# Designing an antibody Fv against a DUF3006 protein

The target is a DUF3006 domain-containing protein from *Negativicoccus succinicivorans*, possibly just one domain of it. Its site consists mostly of strands, with a few loop residues, and mixes charged side chains with valines.

Target sequence: MKPIRLVIDRQTAKWTDMVAEDETTIRLPSDWLPEGTAVNEVVTLSLQTDRQATADIAMEVMQLRCKLDAAGEKLPPHVRKKD

Starting Fv: VH: EVQLQQSGPELVQPGASVKISCKTSGYRSTGAQYHWVKQSHGKSLEWIGGIITYNGKPSYKQSFKDKATLTVDKSSSTAYMELNSLTSEDSAVYYCATGSFAYWGQGTLVTVSA VL: DILLTQSPAILSVSPGERVSFSCRASQSVGKKLHWFQQRINGSPRLLIEYATDLDSGIPSRFSGSGSGTDFTLTINSVESEDIADYYCQQNYSTVYTFGSGTKLEIK

Computed backbone of the complex, before any changes:
């Protein structure tokens, strides 16, 4: 994963606008940036997948599905919804 | 508070060159990227190119690549655009902008007379 | 290049009316679509960023909507000072483009 260099082009209380060397533009909430950043300063952006959080989400979905299946087995078979 | 002041109007002959300046003023403010925009009389805005201040790297719309040359002087907070080999089709108002187009210069009228 | 088509070319309305300006992109630009006002003999003035974000100091009668290819600028109740040309602009591509413009006339 290669960090991306961004120069801060405009900064307000809410938004920070940045430009990459290839002139791709990015807007982020200003509170996501390091404190004390200013226009014409260069920051680096790097992203990494969170494989554990991804796996945890999949496990939570699987566990909820098991709970719903167990609850469905306890319902009387003649209870049915029209449609 | 951020202000862009452009150089004054130019009346030039065909074949000449002109260099337009765009000076940023305001508290400790040098633009991070300057853009240049052409507006022919009665027509829309056309992006010419931009320049990133910290590395001086210009980029151009393809149709302006052989027409315009962008430079920036960090020490004076001034961006420049030079237009070469002028023709009547180059007669227009030229704007500089910075801060993701939040701040615009007053425009520079270039008139190429016959 | 991403073509931005504005329609209509001229809008003529009475003071106090609601008016809407259309901008259509030749391909999706997500929300990277911005609106500018240009009064006669004036420089362009940023109104709305990222389709919907009103710039500081712009009156609340201005609003924007849309994403992808279809965008709208709206003036809730037009005032005489709103007589101007209006342009959309995209920064989705590294080659920035402006729309053809819509002229707002009062009366």
């Amino acid at each position: 994963m290669k960090p991306i260099r961004l120069v801060i082009d405009r900064q307000t209380a809410k938004w920070t606008d940045m430009v990459a060397e290839d002139e791709t533009t990015i807007r982020l909430p200003s509170d996501w940036l390091p404190e004390g950043t200013a226009v014409n300063e260069v920051v680096t952006l790097s992203l990494q997948t969170d494989r554990q959080a991804t796996a945890d989400i999949a496990m939570e979905v699987m566990q909820l599905r098991c709970k719903l299946d167990a609850a469905g087995e306890k319902l009387p078979p003649h209870v049915r919804k029209k449609d | 508070e951020v202000q862009l002041q452009q150089s004054g109007p130019e009346l030039v002959q065909p074949g000449a060159s002109v260099k337009i300046s765009c000076k940023t003023s305001g508290y400790r403010s040098t633009g991070a990227q300057y853009h240049w925009v052409k507006q022919s009389h009665g027509k829309s805005l056309e992006w010419i190119g931009g320049i990133i201040t910290y590395n001086g790297k210009p980029s151009y719309k393809q149709s302006f690549k052989d027409k315009a040359t962008l430079t920036v002087d960090k020490s004076s907070s001034t961006a420049y655009m030079e237009l070469n080999s002028l023709t009547s089709e180059d007669s227009a108002v030229y704007y500089c902008a910075t801060g993701s187009f939040a701040y615009w210069g007053q425009g520079t009228l270039v008139t190429v007379s016959a | 290049d991403i073509l931005l088509t504005q329609s209509p070319a001229i809008l003529s309305v009475s003071p106090g009316e609601r008016v809407s300006f259309s901008c259509r992109a030749s391909q999706s630009v997500g929300k990277k679509l911005h609106w500018f006002q240009q009064r006669i003999n004036g420089s362009p003035r940023l109104l709305i960023e990222y389709a919907t974000d009103l710039d500081s100091g712009i009156p609340s009668r201005f609003s924007g909507s849309g994403s992808g290819t279809d965008f709208t600028l709206t003036i809730n109740s037009v005032e005489s000072e709103d007589i101007a040309d209006y342009y959309c602009q995209q920064n989705y591509s590294t080659v920035y483009t402006f729309g053809s413009g819509t002229k707002l006339e009062i009366k």

Nothing here is measured: the structures and every effect on binding are a model's predictions. Numbering is sequential along each chain. Binder residues carry VH or VL, and unprefixed residues are the target's. Each trial starts from the parent, the best design so far, and is compared with it.

At the start, VH lies against V7, D9, V19, E21 and N40, while VL meets R10, E23, T25 and R27.

## CDR-H1, CDR-H2 and the VL loops

Trial 1 makes VH G31L, at a CDR-H1 glycine that only grazes N40. Binding to the target is predicted to be impaired, and the parent stays. The leucine merely brushes V39 and N40, while CDR-H2 trades its hydrogen bonds to E21 and E23 for other contacts. The added bulk may shift the neighbouring loop without gaining useful packing.

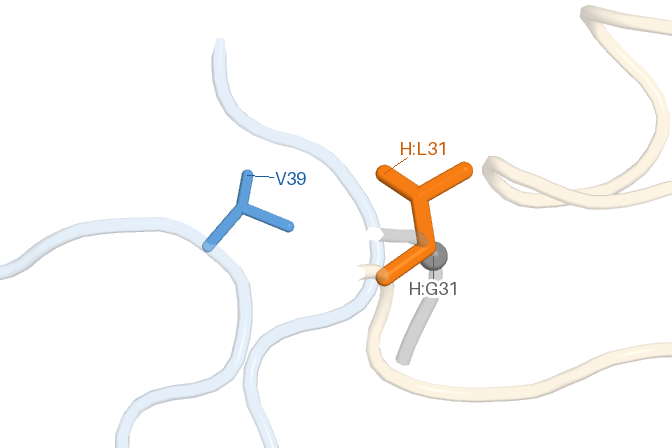
VH G31L beside V39, with old side chains gray, new ones orange and target residues blue in all close-ups. Here and below, any dashes link polar atoms that lie close in one sampled model; the text counts only contacts that most of the models share.

Trial 2 combines VH A32G + VH Q33G + VL N91S + VL T94S. In the parent, VH A32 rests against V7, D9 and N40, VH Q33 against V19 and VL T94 against E23, while VL N91 hydrogen-bonds to T25. The set may render the Fv less potent at binding than the parent, by the model's estimate, and is dropped. The variant cannot be placed reliably on the target. Trimming several contacting side chains plausibly costs packing, but no single substitution can be blamed.

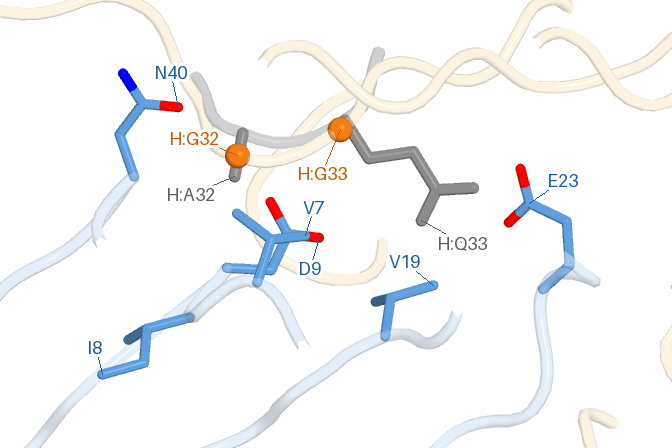
VH A32G + VH Q33G, with V7, D9, V19 and N40.

Trial 3 makes VH A32M + VH I52S + VL D53T + VL Y96P. Besides the VH A32 contacts, this involves VH I52 against E21, the VL D53 salt bridge to R27, and the VL Y96 hydrogen bond to the E23 backbone. The variant likely ranks far below the parent in predicted binding and is discarded. Its position on the target is uncertain, so contacts cannot explain the loss. Crowding by methionine and loop distortion by proline are both possible.

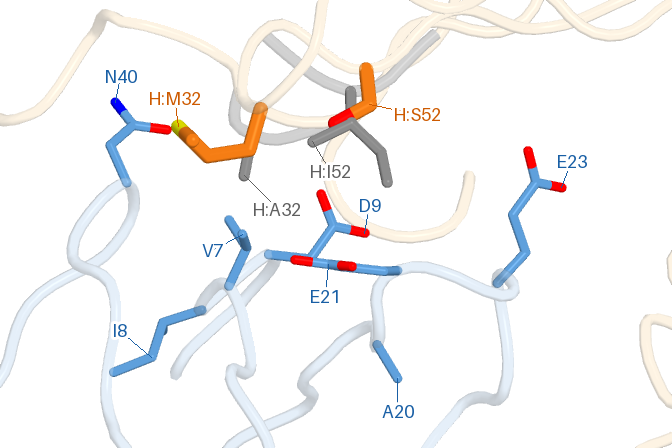
VH A32M + VH I52S, with V7, D9, E21 and N40.

Trial 4, VH Y54K, replaces a CDR-H2 tyrosine that lies on V7 and V42 and hydrogen-bonds to E21. The prediction flags a possible no-op for affinity, so the tyrosine stays. Lysine keeps only the V42 contact. Nearby VH contacts with V7, V19 and E21 also lapse, while VL D53 gains one with W15. The lysine's aliphatic stem may partly stand in for the ring.

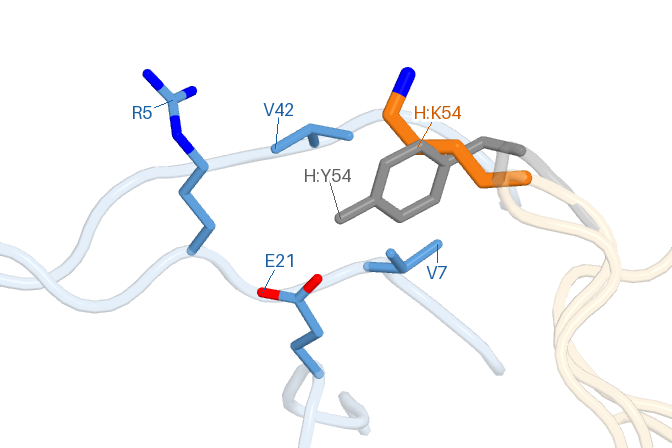
VH Y54K among R5, V7, E21 and V42.

## CDR-H3 and its neighbours at D9 and R10

Trial 5 makes VH Y103D, where the tyrosine has only a glancing contact with R10. With this substitution, computed affinity slips, and the parent is kept. Aspartate finds no lasting partner despite the nearby arginine. VH G99 loses its backbone hydrogen bond to D9, and contacts around E21 rearrange.

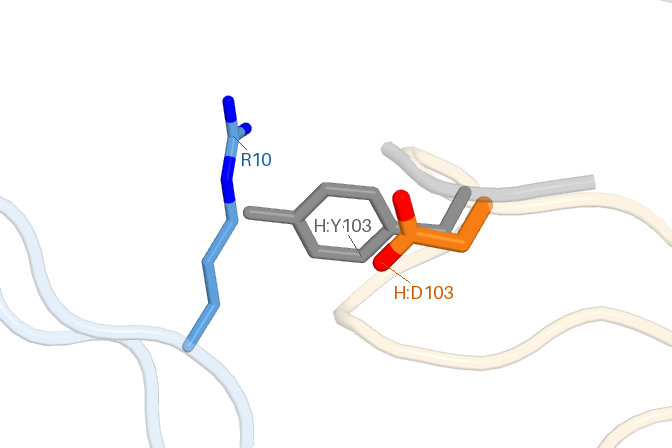
VH Y103D near R10.

Trial 6 replaces the same tyrosine with a neutral residue, VH Y103N. This variant is expected to bind less strongly than the parent and is also dropped. Asparagine makes no stable target contact, and other contacts are unchanged. Since both replacements lose, charge alone is an unlikely cause. The ring may instead support the shape of CDR-H3.

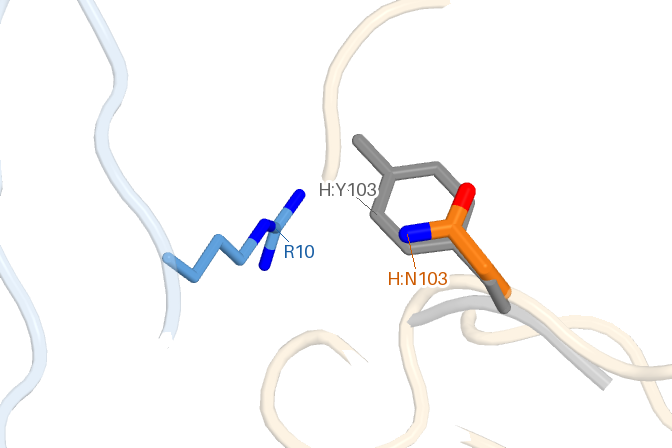
VH Y103N near R10.

Trial 7 makes VH A32G + VH T53P + VH G99Q + VL D55N. Beforehand, VH A32 sits against V7, D9 and N40, VH T53 skims N40, the VH G99 backbone hydrogen-bonds to D9, and VL D55 forms a salt bridge with R10. Modelled binding is preserved, and the set is not adopted. VH Q99 lies against D9, R10 and V39, and VL N55 hydrogen-bonds to R10, but VH G32 and VH P53 hardly reach the target. Elsewhere, hydrogen bonds to D9 and R5 appear as those to E21 disappear. Gains and losses may cancel.

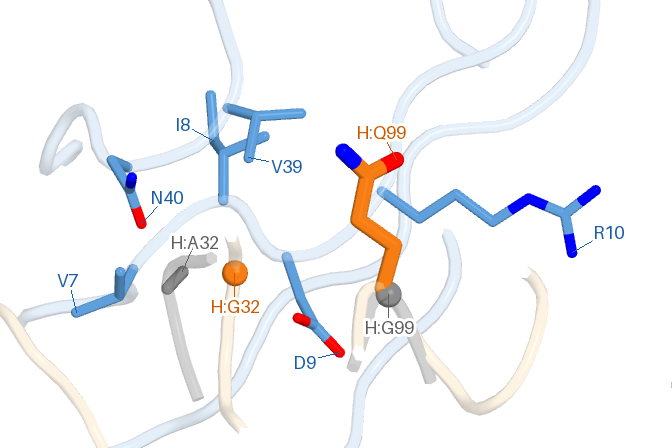
VH A32G + VH G99Q, with D9, R10, V39 and N40.

## The VL surface facing R27

Trial 8 makes VL E49Q. This framework glutamate forms salt bridges with R10 and R27 and sits close to the like-charged D17. The substitution is predicted to render the Fv more potent at binding, and the variant becomes the parent. Glutamine hydrogen-bonds to both arginines and leans on R27. VL D53 gains contact with W15, while VL N91 loses its backbone bond to T25. The amide probably relieves repulsion from D17 while still engaging the arginines.

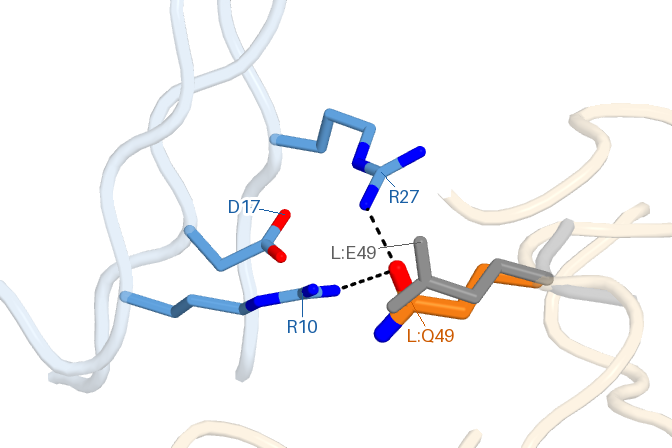
VL E49Q with R10, D17 and R27.

Trial 9, VL D53E, lengthens an aspartate that touches W15 and pairs with R27. The variant likely ranks alongside the parent in computed binding, so aspartate stays. Glutamate pairs with K14 instead and adds a hydrogen bond to W15, and VL N91 regains its backbone bond to T25. Exchanging one salt bridge for another seems an even trade.

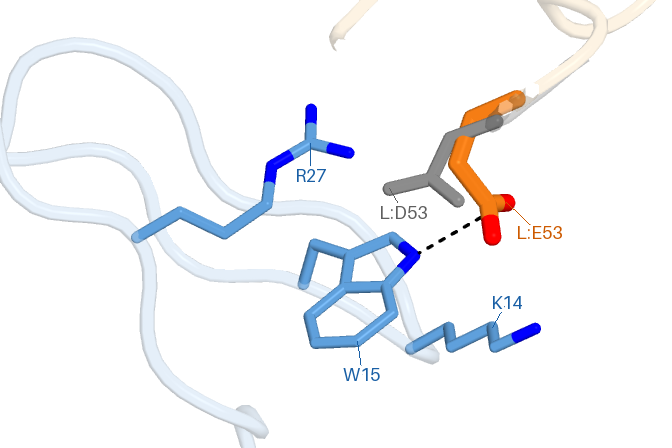
VL D53E with K14, W15 and R27.

## The VH loops over the strands

Trial 10 makes VH Q33W, at a CDR-H1 glutamine resting on V19. The model flags a possible affinity gain, and the substitution is carried forward. Tryptophan spans D9, V19, E23 and T25, and VH I52 now reaches V19, although VH A32 leaves V7. The broad indole probably buries more of the strand surface around V19.

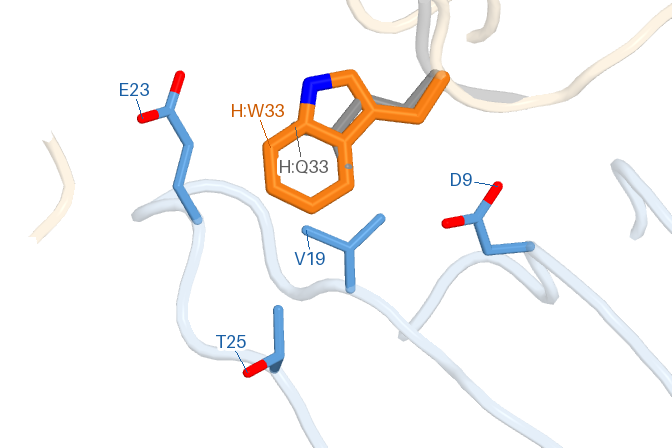
VH Q33W with D9, V19, E23 and T25.

Trial 11 combines VH T30A + VH N55F + VH G99Y + VH S100N. In the parent, VH T30 grazes V39 and N40, and VH N55 has no consistent partner. VH G99 and VH S100 hydrogen-bond to D9, and the serine also touches D17. Predicted affinity climbs, and all four substitutions enter the parent.

VH F55 covers V7, A20 and E21, and VH Y99 lies against R10 and V39. VH N100 keeps the backbone bond to D9, contacts R10 and hydrogen-bonds to D17. The backbones of VH A30 and VH G31 bond to N40. Aromatic packing and new hydrogen bonds may both contribute, but their shares cannot be separated.

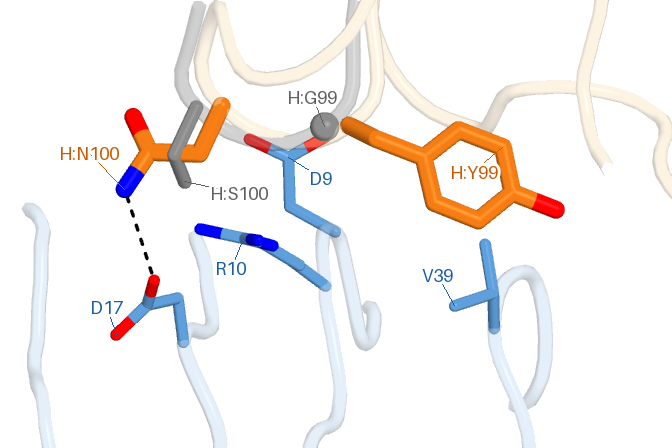
VH S100N + VH G99Y, with D9, R10, D17 and V39.

## CDR-L2, CDR-H2 and CDR-L3

Trial 12, VL D53N, neutralizes the aspartate that contacts W15 and pairs with R27. The variant is modelled to bind about as strongly as the parent, which is retained. Asparagine keeps the W15 contact without the salt bridge. Together with the glutamate result, this suggests that this particular bridge adds little.

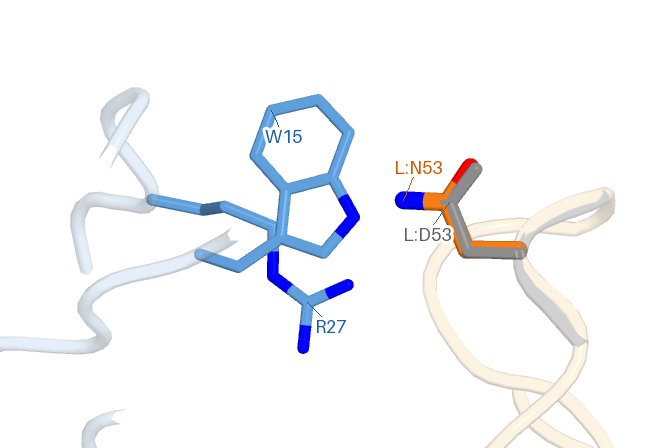
VL D53N with W15 and R27.

Trial 13 makes VH Y54W, at the tyrosine that now rests on V7 and V42. Binding is predicted to be impaired, so tyrosine stays. Tryptophan holds V7 but loses V42, and the VH G31 backbone bond to N40 disappears. Flexible lysine, tolerated in an earlier parent, keeps V42, so the rigid indole may simply fit this space poorly.

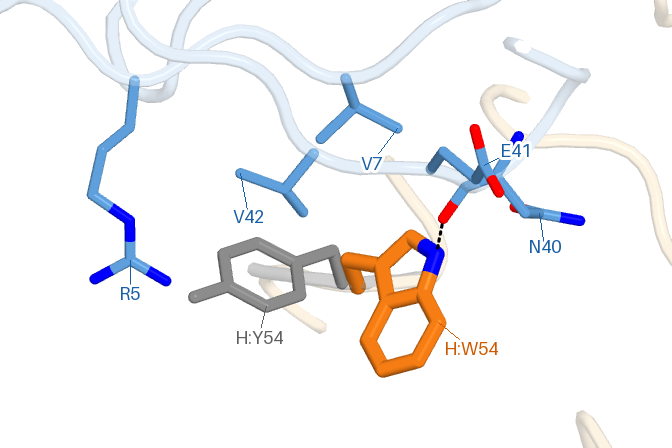
VH Y54W with V7, N40 and V42.

Trial 14 makes VL N91D, at a CDR-L3 asparagine that by now only brushes T25. The model suggests that this leaves the Fv equally potent at binding, and the parent stands. Aspartate is just as marginal a contact, and VL Q49 loses its hydrogen bond to R10. The position appears to carry little of the current interface.

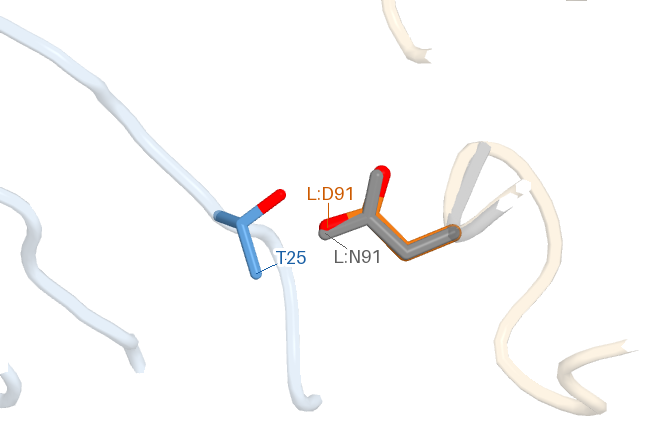
VL N91D beside T25.

Trial 15, VH F55W, enlarges the ring lying on V7, A20 and E21. The variant likely ranks level with the parent in predicted binding, and phenylalanine is kept. Tryptophan retains those contacts and adds R5 and V19. The contacts do not explain the lack of gain, though the smaller ring may already cover the useful surface.

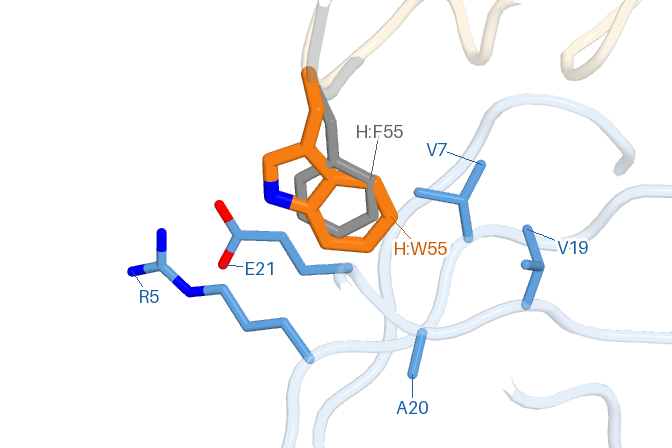
VH F55W with R5, V7, V19, A20 and E21.

## The whole interface

The best design comes from trial 11 and carries VH T30A + VH Q33W + VH N55F + VH G99Y + VH S100N + VL E49Q. It is predicted to bind far better than the starting Fv, with a confidently modelled interface.

Final Fv: VH: EVQLQQSGPELVQPGASVKISCKTSGYRSAGAWYHWVKQSHGKSLEWIGGIITYFGKPSYKQSFKDKATLTVDKSSSTAYMELNSLTSEDSAVYYCATYNFAYWGQGTLVTVSA VL: DILLTQSPAILSVSPGERVSFSCRASQSVGKKLHWFQQRINGSPRLLIQYATDLDSGIPSRFSGSGSGTDFTLTINSVESEDIADYYCQQNYSTVYTFGSGTKLEIK

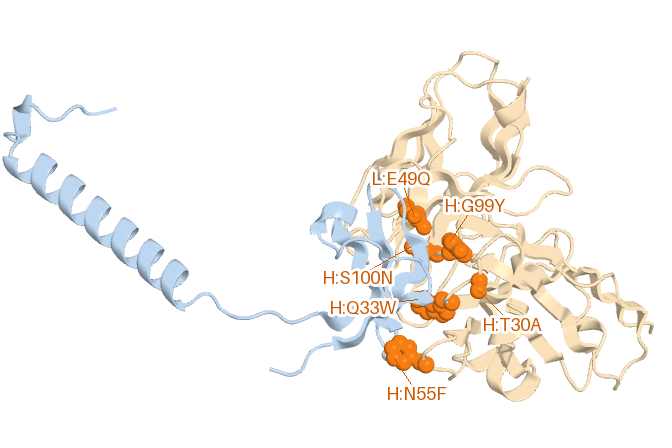
The final complex, with the target pale blue, the binder pale orange and side chains that differ from the start as orange spheres.

The predictions favor aromatic side chains over this target's valines: VH W33 on V19, VH Y54 on V7 and V42, phenylalanine or tryptophan at VH 55 on V7, and VH Y99 on V39 and R10. Hydrogen bonds complete the VH surface, from the CDR-H1 backbone to N40 and from VH N100 to D9 and D17. The gains at VH 30, 55, 99 and 100 are supported only as a group.

Facing R10 and R27, the predictions favor a neutral amide at VL 49, where D17 is close. VL Y50 rests on R27 and VL D55 pairs with R10, while VL 53 accepts aspartate, glutamate or asparagine.

They disfavor leucine at VH 31, tryptophan at VH 54 and small polar replacements for VH Y103. They also weigh against the combined changes that shrink VH 32 and 33 together with CDR-L3 contacts, or that include VH M32 and VL P96.